# Shaping a minibinder for a YbaB/EbfC family protein

The target is a nucleoid-associated protein of the YbaB/EbfC family from Actinomycetes: MGATERPDVAAMRAYADELRQMFNRLQDEGLELHAKAKAVQVTETSPDGLVSVTVGARGELIRLDLDPRIYRRPDARALADTIAETARKAAAKAQENVMRILEPVIPADQFKAHLDGDVETVLARLADDMGGGR

The starting binder is a helical miniprotein of 68 residues: MSLREKAREAEEIARRSSNPRVRRELRRQLRLFRRFARRGDDLLARAVYRLMVPYAAVIQAIDEAERQ

This is the structural model for those sequences.
Amino acid sequence: MGATERPDVAAMRAYADELRQMFNRLQDEGLELHAKAKAVQVTETSPDGLVSVTVGARGELIRLDLDPRIYRRPDARALADTIAETARKAAAKAQENVMRILEPVIPADQFKAHLDGDVETVLARLADDMGGGR
Amino acid sequence: MSLREKAREAEEIARRSSNPRVRRELRRQLRLFRRFARRGDDLLARAVYRLMVPYAAVIQAIDEAERQ
Repeated sequence: MGATERPDVAAMRAYADELRQMFNRLQDEGLELHAKAKAVQVTETSPDGLVSVTVGARGELIRLDLDPRIYRRPDARALADTIAETARKAAAKAQENVMRILEPVIPADQFKAHLDGDVETVLARLADDMGGGR
Repeated sequence: MSLREKAREAEEIARRSSNPRVRRELRRQLRLFRRFARRGDDLLARAVYRLMVPYAAVIQAIDEAERQ
């Protein structure tokens, strides 16, 4: 069958330049954006207003506030479920805020690849494509 | 793969490059990777690593293509 075409050197050079420019943005902006991302805190309040959870940038629990009205209709299971759900919502919002802060240096599609799979696997596939075959 | 293992692989990639300009650039990238890793910035450290590997690969491919 037909011969495999050689890679386009101009396209490879453009890709290398793009990678270098993304690195330069990380170098120039990364420390400032890191400080902003590290400072993220999110407070989420349950719909009934009885539970407030504050989490940090990595979803770590910083503070839990419970309204004394929780004793009016005591239900430990319902309260525990509410706390857990409120904490999950807070952590999700914290992650969204971190992603938004870092977006200028990490494209959103690469954030999704990171969340959905091993970044190294994606890079390995790209390296295979650049190798041109066989 | 852990960040420590990625750092070792990145350092090896930089050391093995025969092109002085590429080696200098990869060392610059490795320094930033280490800075983020020391500060506990795993996401940013991984972002630098994600750029280093394909950069090294594409530059090697360019070098090979231009020699032929």

The site follows a helical stretch of the target from Met12 past Phe23 to His34, and takes in a loop around Ile106 and the region around His114. The binder meets it mainly with helices 2 and 3. All structures and binding effects here come from computation and would need testing in the laboratory.

Each candidate is compared with the reference, the best design so far. Swapped residues always belong to the binder, and the residues they touch belong to the target.

## Helix 2 opposite the target's Gly30

What does phenylalanine 36 to isoleucine do? The ring lies against the target's Gly30 and Leu31. Predicted affinity falls sharply, and the candidate has no reliable placement on the target. Glycine leaves a shallow patch on a helix, which a flat ring probably covers better than a short, branched side chain.

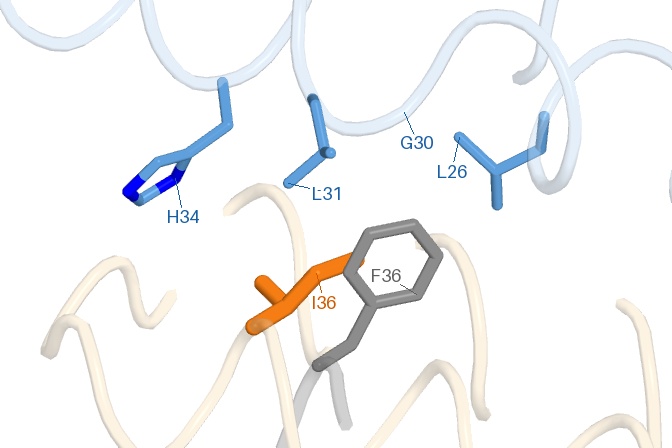
Phenylalanine 36 to isoleucine near Leu26, Gly30, Leu31 and His34, with the old side chain gray, the new one orange and target residues blue. Throughout, dashed lines are the polar contacts of just the one model drawn; only those that persist from model to model count as bonds in the text.

How does phenylalanine 36 to methionine fare on the same patch? The swap is predicted to impair binding, again without a dependable pose. Methionine is hydrophobic and flexible, but may lack the broad, rigid face needed here.

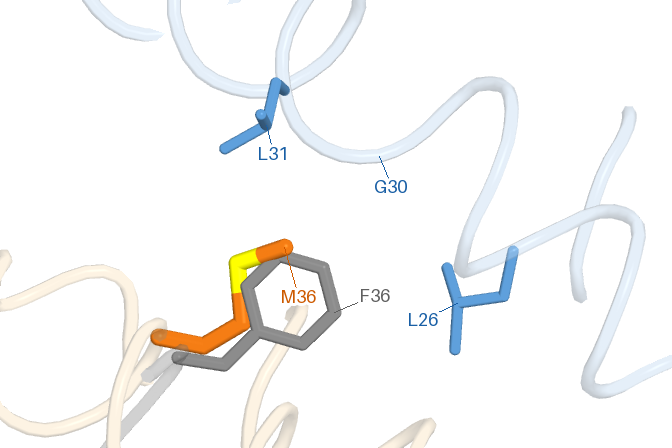
Phenylalanine 36 to methionine near the target's Leu26, Gly30 and Leu31.

## Helix 3 and the binder's edges

What follows from alanine 47 to glutamine? The alanine touches the target's Ile106. The modelled interface improves, and this candidate becomes the reference. Gln47 lies against Leu26 and Ile106 and hydrogen-bonds to Gln110 and the backbone of Val105. It seems to suit a mixed site, with its carbon stem on hydrophobic residues and its amide reaching polar partners.

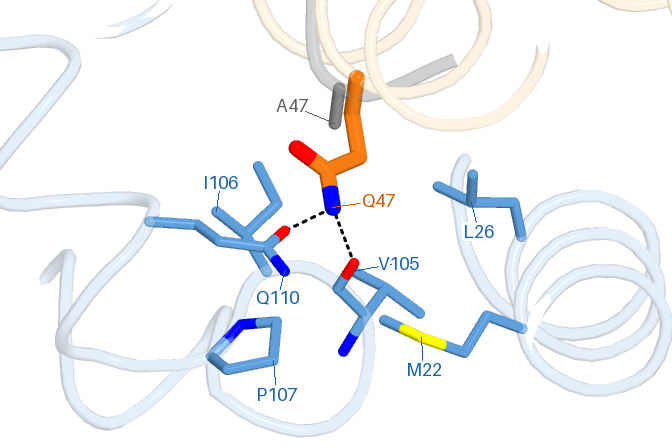
Alanine 47 to glutamine among the target's Leu26, Val105, Ile106 and Gln110.

Does methionine 1 to histidine matter? In the reference, this terminal residue has no stable target contact. Predicted affinity is essentially unchanged, so the swap is left behind. His1 only grazes Thr121, probably too peripheral a contact to count.

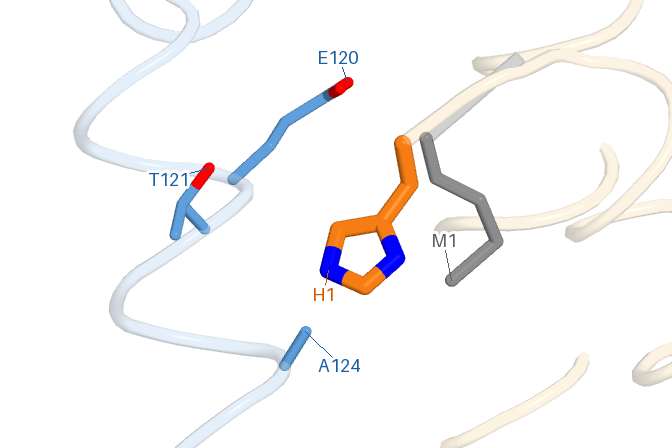
Methionine 1 to histidine near the target's Glu120, Thr121 and Ala124.

What about valine 58 to tryptophan? The valine nestles against the target's Met12, Tyr15 and Ala16. The modelled interface deteriorates. Trp58 keeps Met12 and Tyr15 but loses Ala16, while the binder's Glu25 and Tyr55 lose touch with the target's Arg20. The large ring may hold the helices apart.

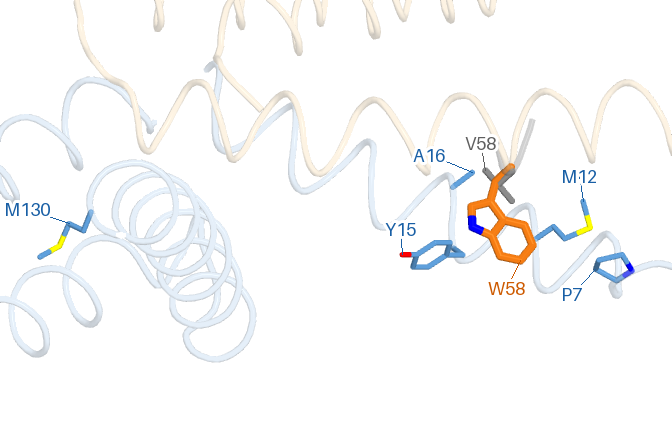
Valine 58 to tryptophan beside the target's Met12, Tyr15 and Ala16.

How does leucine 51 to isoleucine affect a residue resting on the target's Met22 and Phe23? Predicted affinity holds about level, and the reference stays. Ile51 keeps both partners and adds Leu19, while other contacts come and go. In this setting, the hydrophobic patch appears to accept either shape.

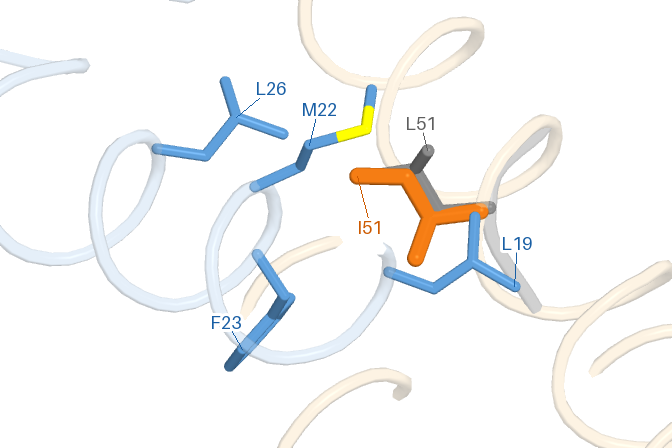
Leucine 51 to isoleucine against the target's Leu19, Met22, Phe23 and Leu26.

What happens with arginine 39 to serine, at the end of helix 2? The arginine leans on the target's Leu31. The modelled interface is neither better nor worse, and the swap is not kept. Ser39 gives up Leu31 and just brushes Lys38, suggesting that the old contact contributes little.

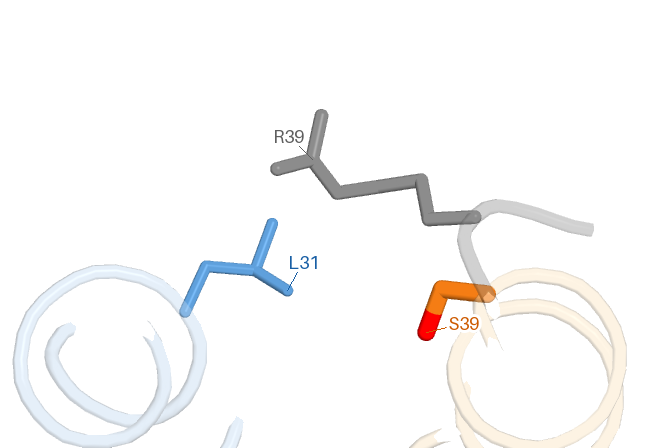
Arginine 39 to serine near the target's Leu31.

What comes of pairing arginine 50 to alanine with valine 53 to alanine? Arg50 touches and hydrogen-bonds to the target's His114, whereas Val53 has no lasting contact. Together the swaps are predicted to improve binding, and both enter the reference.

Ala50 only skims Gln110 and His114, Ala53 stays clear of the target, and the binder's Gln47 loses its bond to the Val105 backbone. These contacts do not explain the gain. Less crowding or alanine's preference for helices may help, but neither swap can be credited alone.

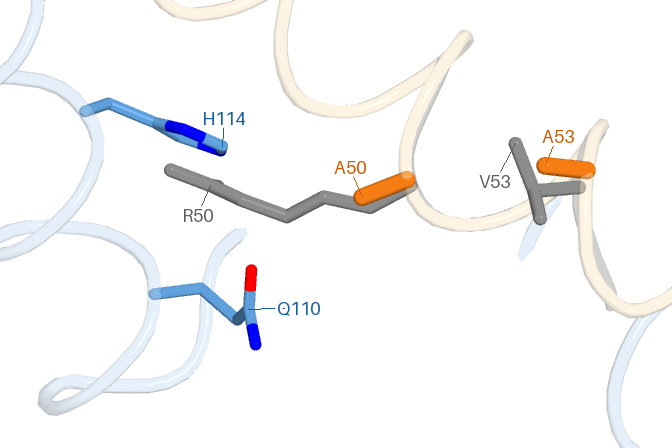
Arginine 50 to alanine and valine 53 to alanine near the target's Gln110 and His114, with the old binder laid onto the new pose.

How does leucine 51 to isoleucine behave in this new reference? The leucine still rests on Met22 and Phe23. This time predicted affinity falls. Ile51 adds Leu19, Leu26 and Pro107, but the binder shifts: its Leu43 leaves the target's Phe111, and its Arg46 loses His114 and a salt bridge to Asp118. Isoleucine's fit apparently depends on the surrounding residues, and extra local contacts can come at a cost elsewhere.

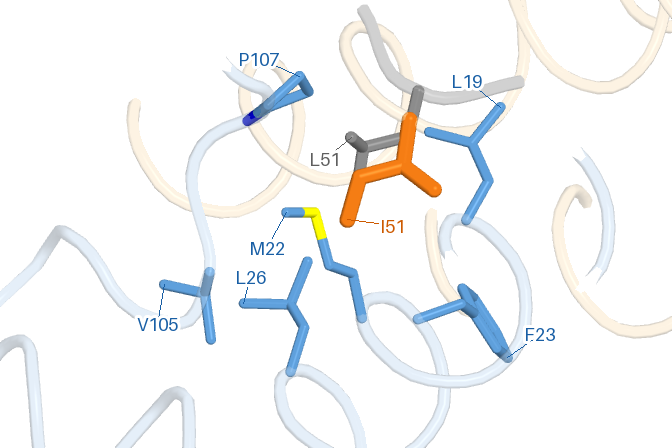
Leucine 51 to isoleucine near the target's Leu19, Met22, Phe23, Leu26 and Pro107, with the old binder laid onto the new pose.

## Around the loop between helices 2 and 3

And phenylalanine 36 to methionine, now that the ring lies on the target's Leu26 and Leu31? The modelled interface deteriorates severely, with no trustworthy pose. The changes in helix 3 do not seem to relieve the need for the ring.

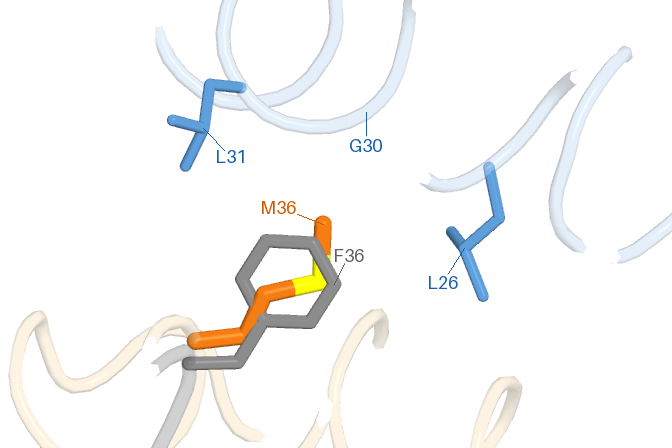
Phenylalanine 36 to methionine near the target's Leu26, Gly30 and Leu31, with the candidate laid onto the reference pose.

What is the effect of aspartate 41 to alanine? This loop residue touches the target's His34 and hydrogen-bonds to it. Predicted affinity rises, making this candidate the reference. Ala41 keeps the contact without the bond, and the binder's Phe36 regains the target's Gly30. Shedding a charge that is costly to shield from water may let this region settle closer.

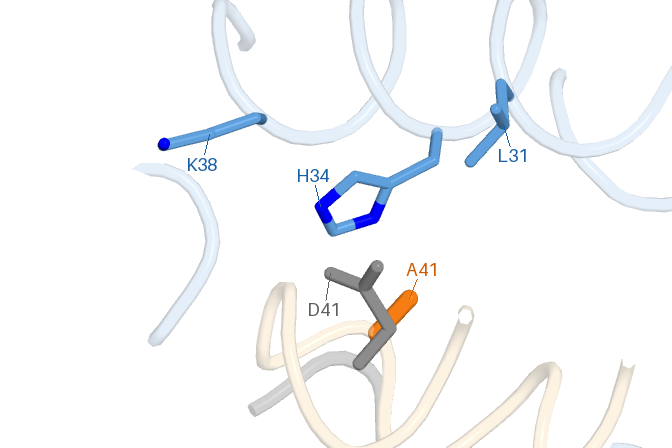
Aspartate 41 to alanine near the target's Leu31, His34 and Lys38.

What does phenylalanine 36 to glutamine bring? The ring now spans Leu26, Gly30 and Leu31. The swap is predicted to impair binding greatly, and no convincing arrangement emerges. A polar amide is probably a poor cover for this nonpolar patch.

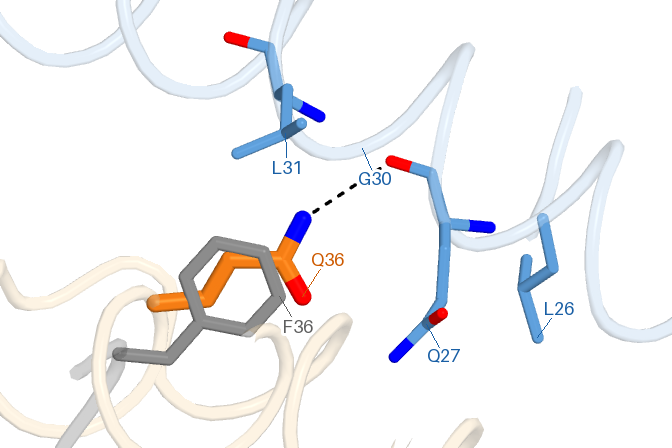
Phenylalanine 36 to glutamine near the target's Leu26, Gln27, Gly30 and Leu31.

How does leucine 44 to phenylalanine fare, early in helix 3? The leucine sits among the target's Gly30, His34 and Ile106. Predicted affinity falls steeply. Phe44 additionally reaches Leu26, Leu33, Leu102 and Val105, yet the binder loses the Arg28 hydrogen bond to Gln27, the Arg46 salt bridge to Asp118 and the Val48 contact with Phe23. The ring may act as a wedge, disturbing the wider fit.

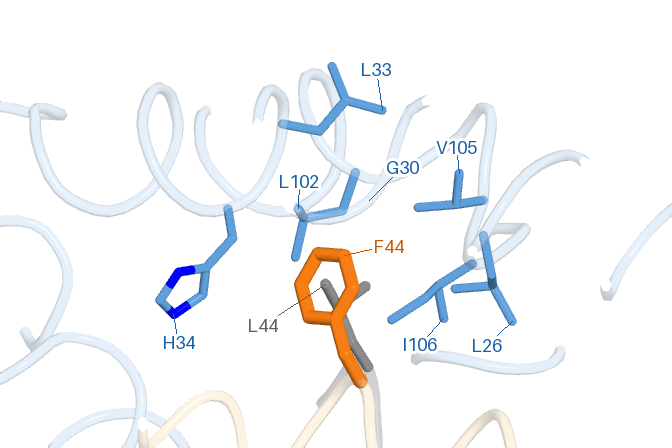
Leucine 44 to phenylalanine among the target's Leu26, Gly30, Leu33, His34, Leu102, Val105 and Ile106.

What results from alanine 41 to serine together with glutamine 47 to alanine? Ala41 touches the target's His34, while Gln47 contacts Leu26 and Ile106 and hydrogen-bonds to Gln110 and His114. The modelled interface deteriorates markedly.

The binder shifts, with Ser41 hydrogen-bonding to His34 and Ala47 touching Leu26 and Phe111. Losing the glutamine's bonds is a plausible cause, given its earlier benefit, but the serine may share responsibility.

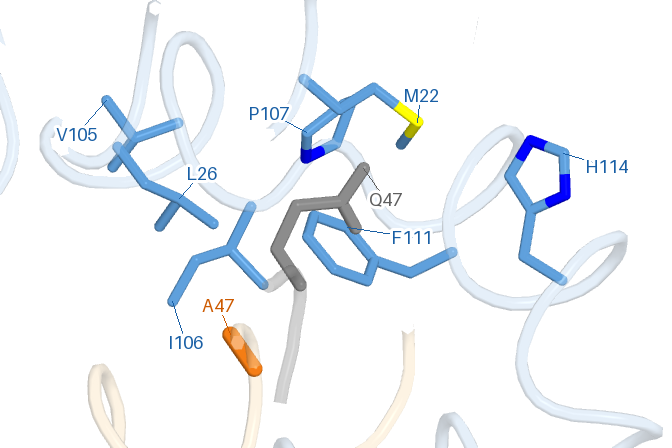
Glutamine 47 to alanine near the target's Leu26, Ile106, Phe111 and His114.

## Along the target's helical stretch

What happens with glutamate 66 to leucine? Near the binder's C-terminus, the glutamate forms a salt bridge with the target's Arg13. Predicted affinity falls a long way, and the binder's position becomes uncertain. Leucine cannot pair with arginine's charge, so the bridge may anchor this end of helix 3.

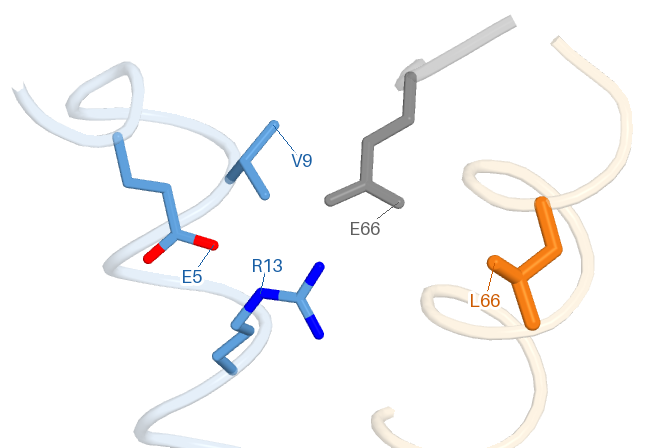
Glutamate 66 to leucine near the target's Glu5, Val9 and Arg13, with the candidate laid onto the reference pose.

What about leucine 32 to tyrosine combined with phenylalanine 36 to histidine? Leu32 meets the target's Phe23, Leu26 and Gln27, and Phe36 covers Leu26, Gly30 and Leu31. The pair is predicted to impair binding severely, leaving no credible pose. Tyrosine may be too bulky and histidine too polar, though their effects cannot be separated.

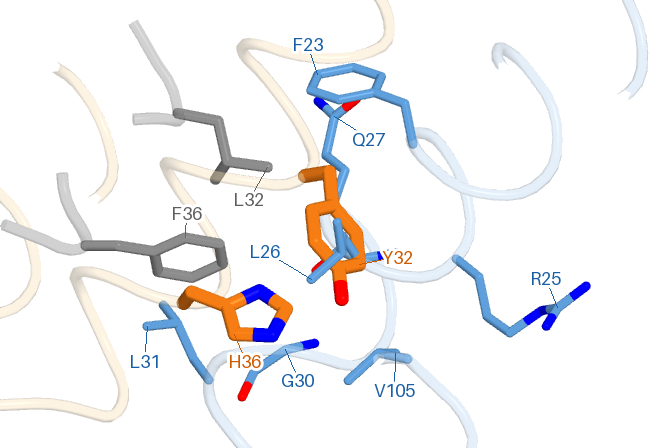
Leucine 32 to tyrosine and phenylalanine 36 to histidine near the target's Phe23, Leu26, Gln27, Gly30 and Leu31, with the candidate laid onto the reference pose.

How do arginine 39 to methionine and proline 54 to phenylalanine work together? Arg39 touches the target's Leu31, and Pro54 its Tyr15 and Leu19. Predicted affinity stays much the same, so neither swap is kept. Met39 adds His34, and Phe54 adds Leu123, Leu126, Ala127 and Met130. The binder's Arg46 loses its salt bridge to Asp118, which may offset the extra hydrophobic contact.

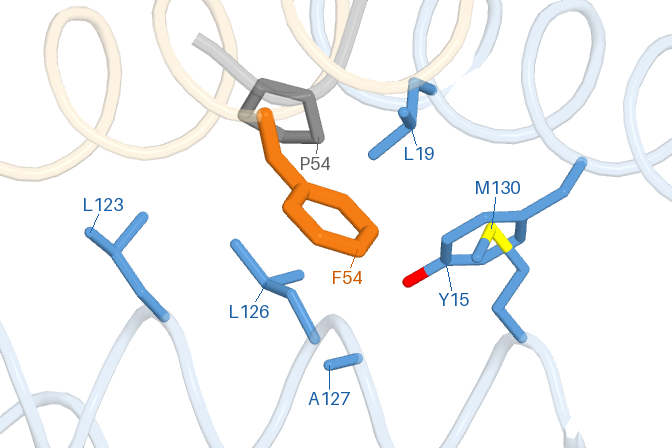
Proline 54 to phenylalanine among the target's Tyr15, Leu19, Leu123, Leu126, Ala127 and Met130.

## What the target wants

The best design carries aspartate 41 to alanine, alanine 47 to glutamine, arginine 50 to alanine and valine 53 to alanine. Its interface is modelled with confidence, and it is predicted to bind far better than the start.

Its sequence is: MSLREKAREAEEIARRSSNPRVRRELRRQLRLFRRFARRGADLLARQVYALMAPYAAVIQAIDEAERQ

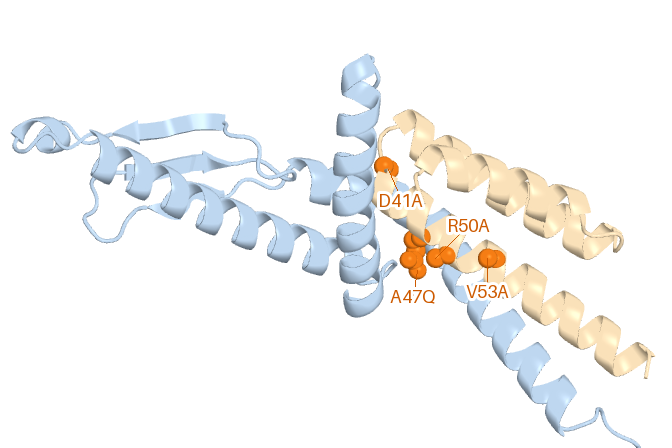
The final complex, with the target pale blue, the binder pale orange and side chains that differ from the start as orange spheres.

The predictions favor a hydrophobic strip of well-fitted side chains on the binder: phenylalanine at 36 over the target's Leu26, Gly30 and Leu31, leucines at 32, 44 and 51, and a compact valine at 58. Among polar residues, they favor glutamine at 47 reaching Gln110 and His114, and glutamate at 66 facing Arg13. The binder's Arg28 and Arg46 also make polar links, to Gln27 and Asp118, though neither is tested directly.

Alanine is favored at 41 and, as a pair, at 50 and 53, while positions 1 and 39 appear tolerant. The predictions argue against replacing Phe36, removing the charge at 66, or putting large rings at 44 or 58, even when a ring touches more of the target.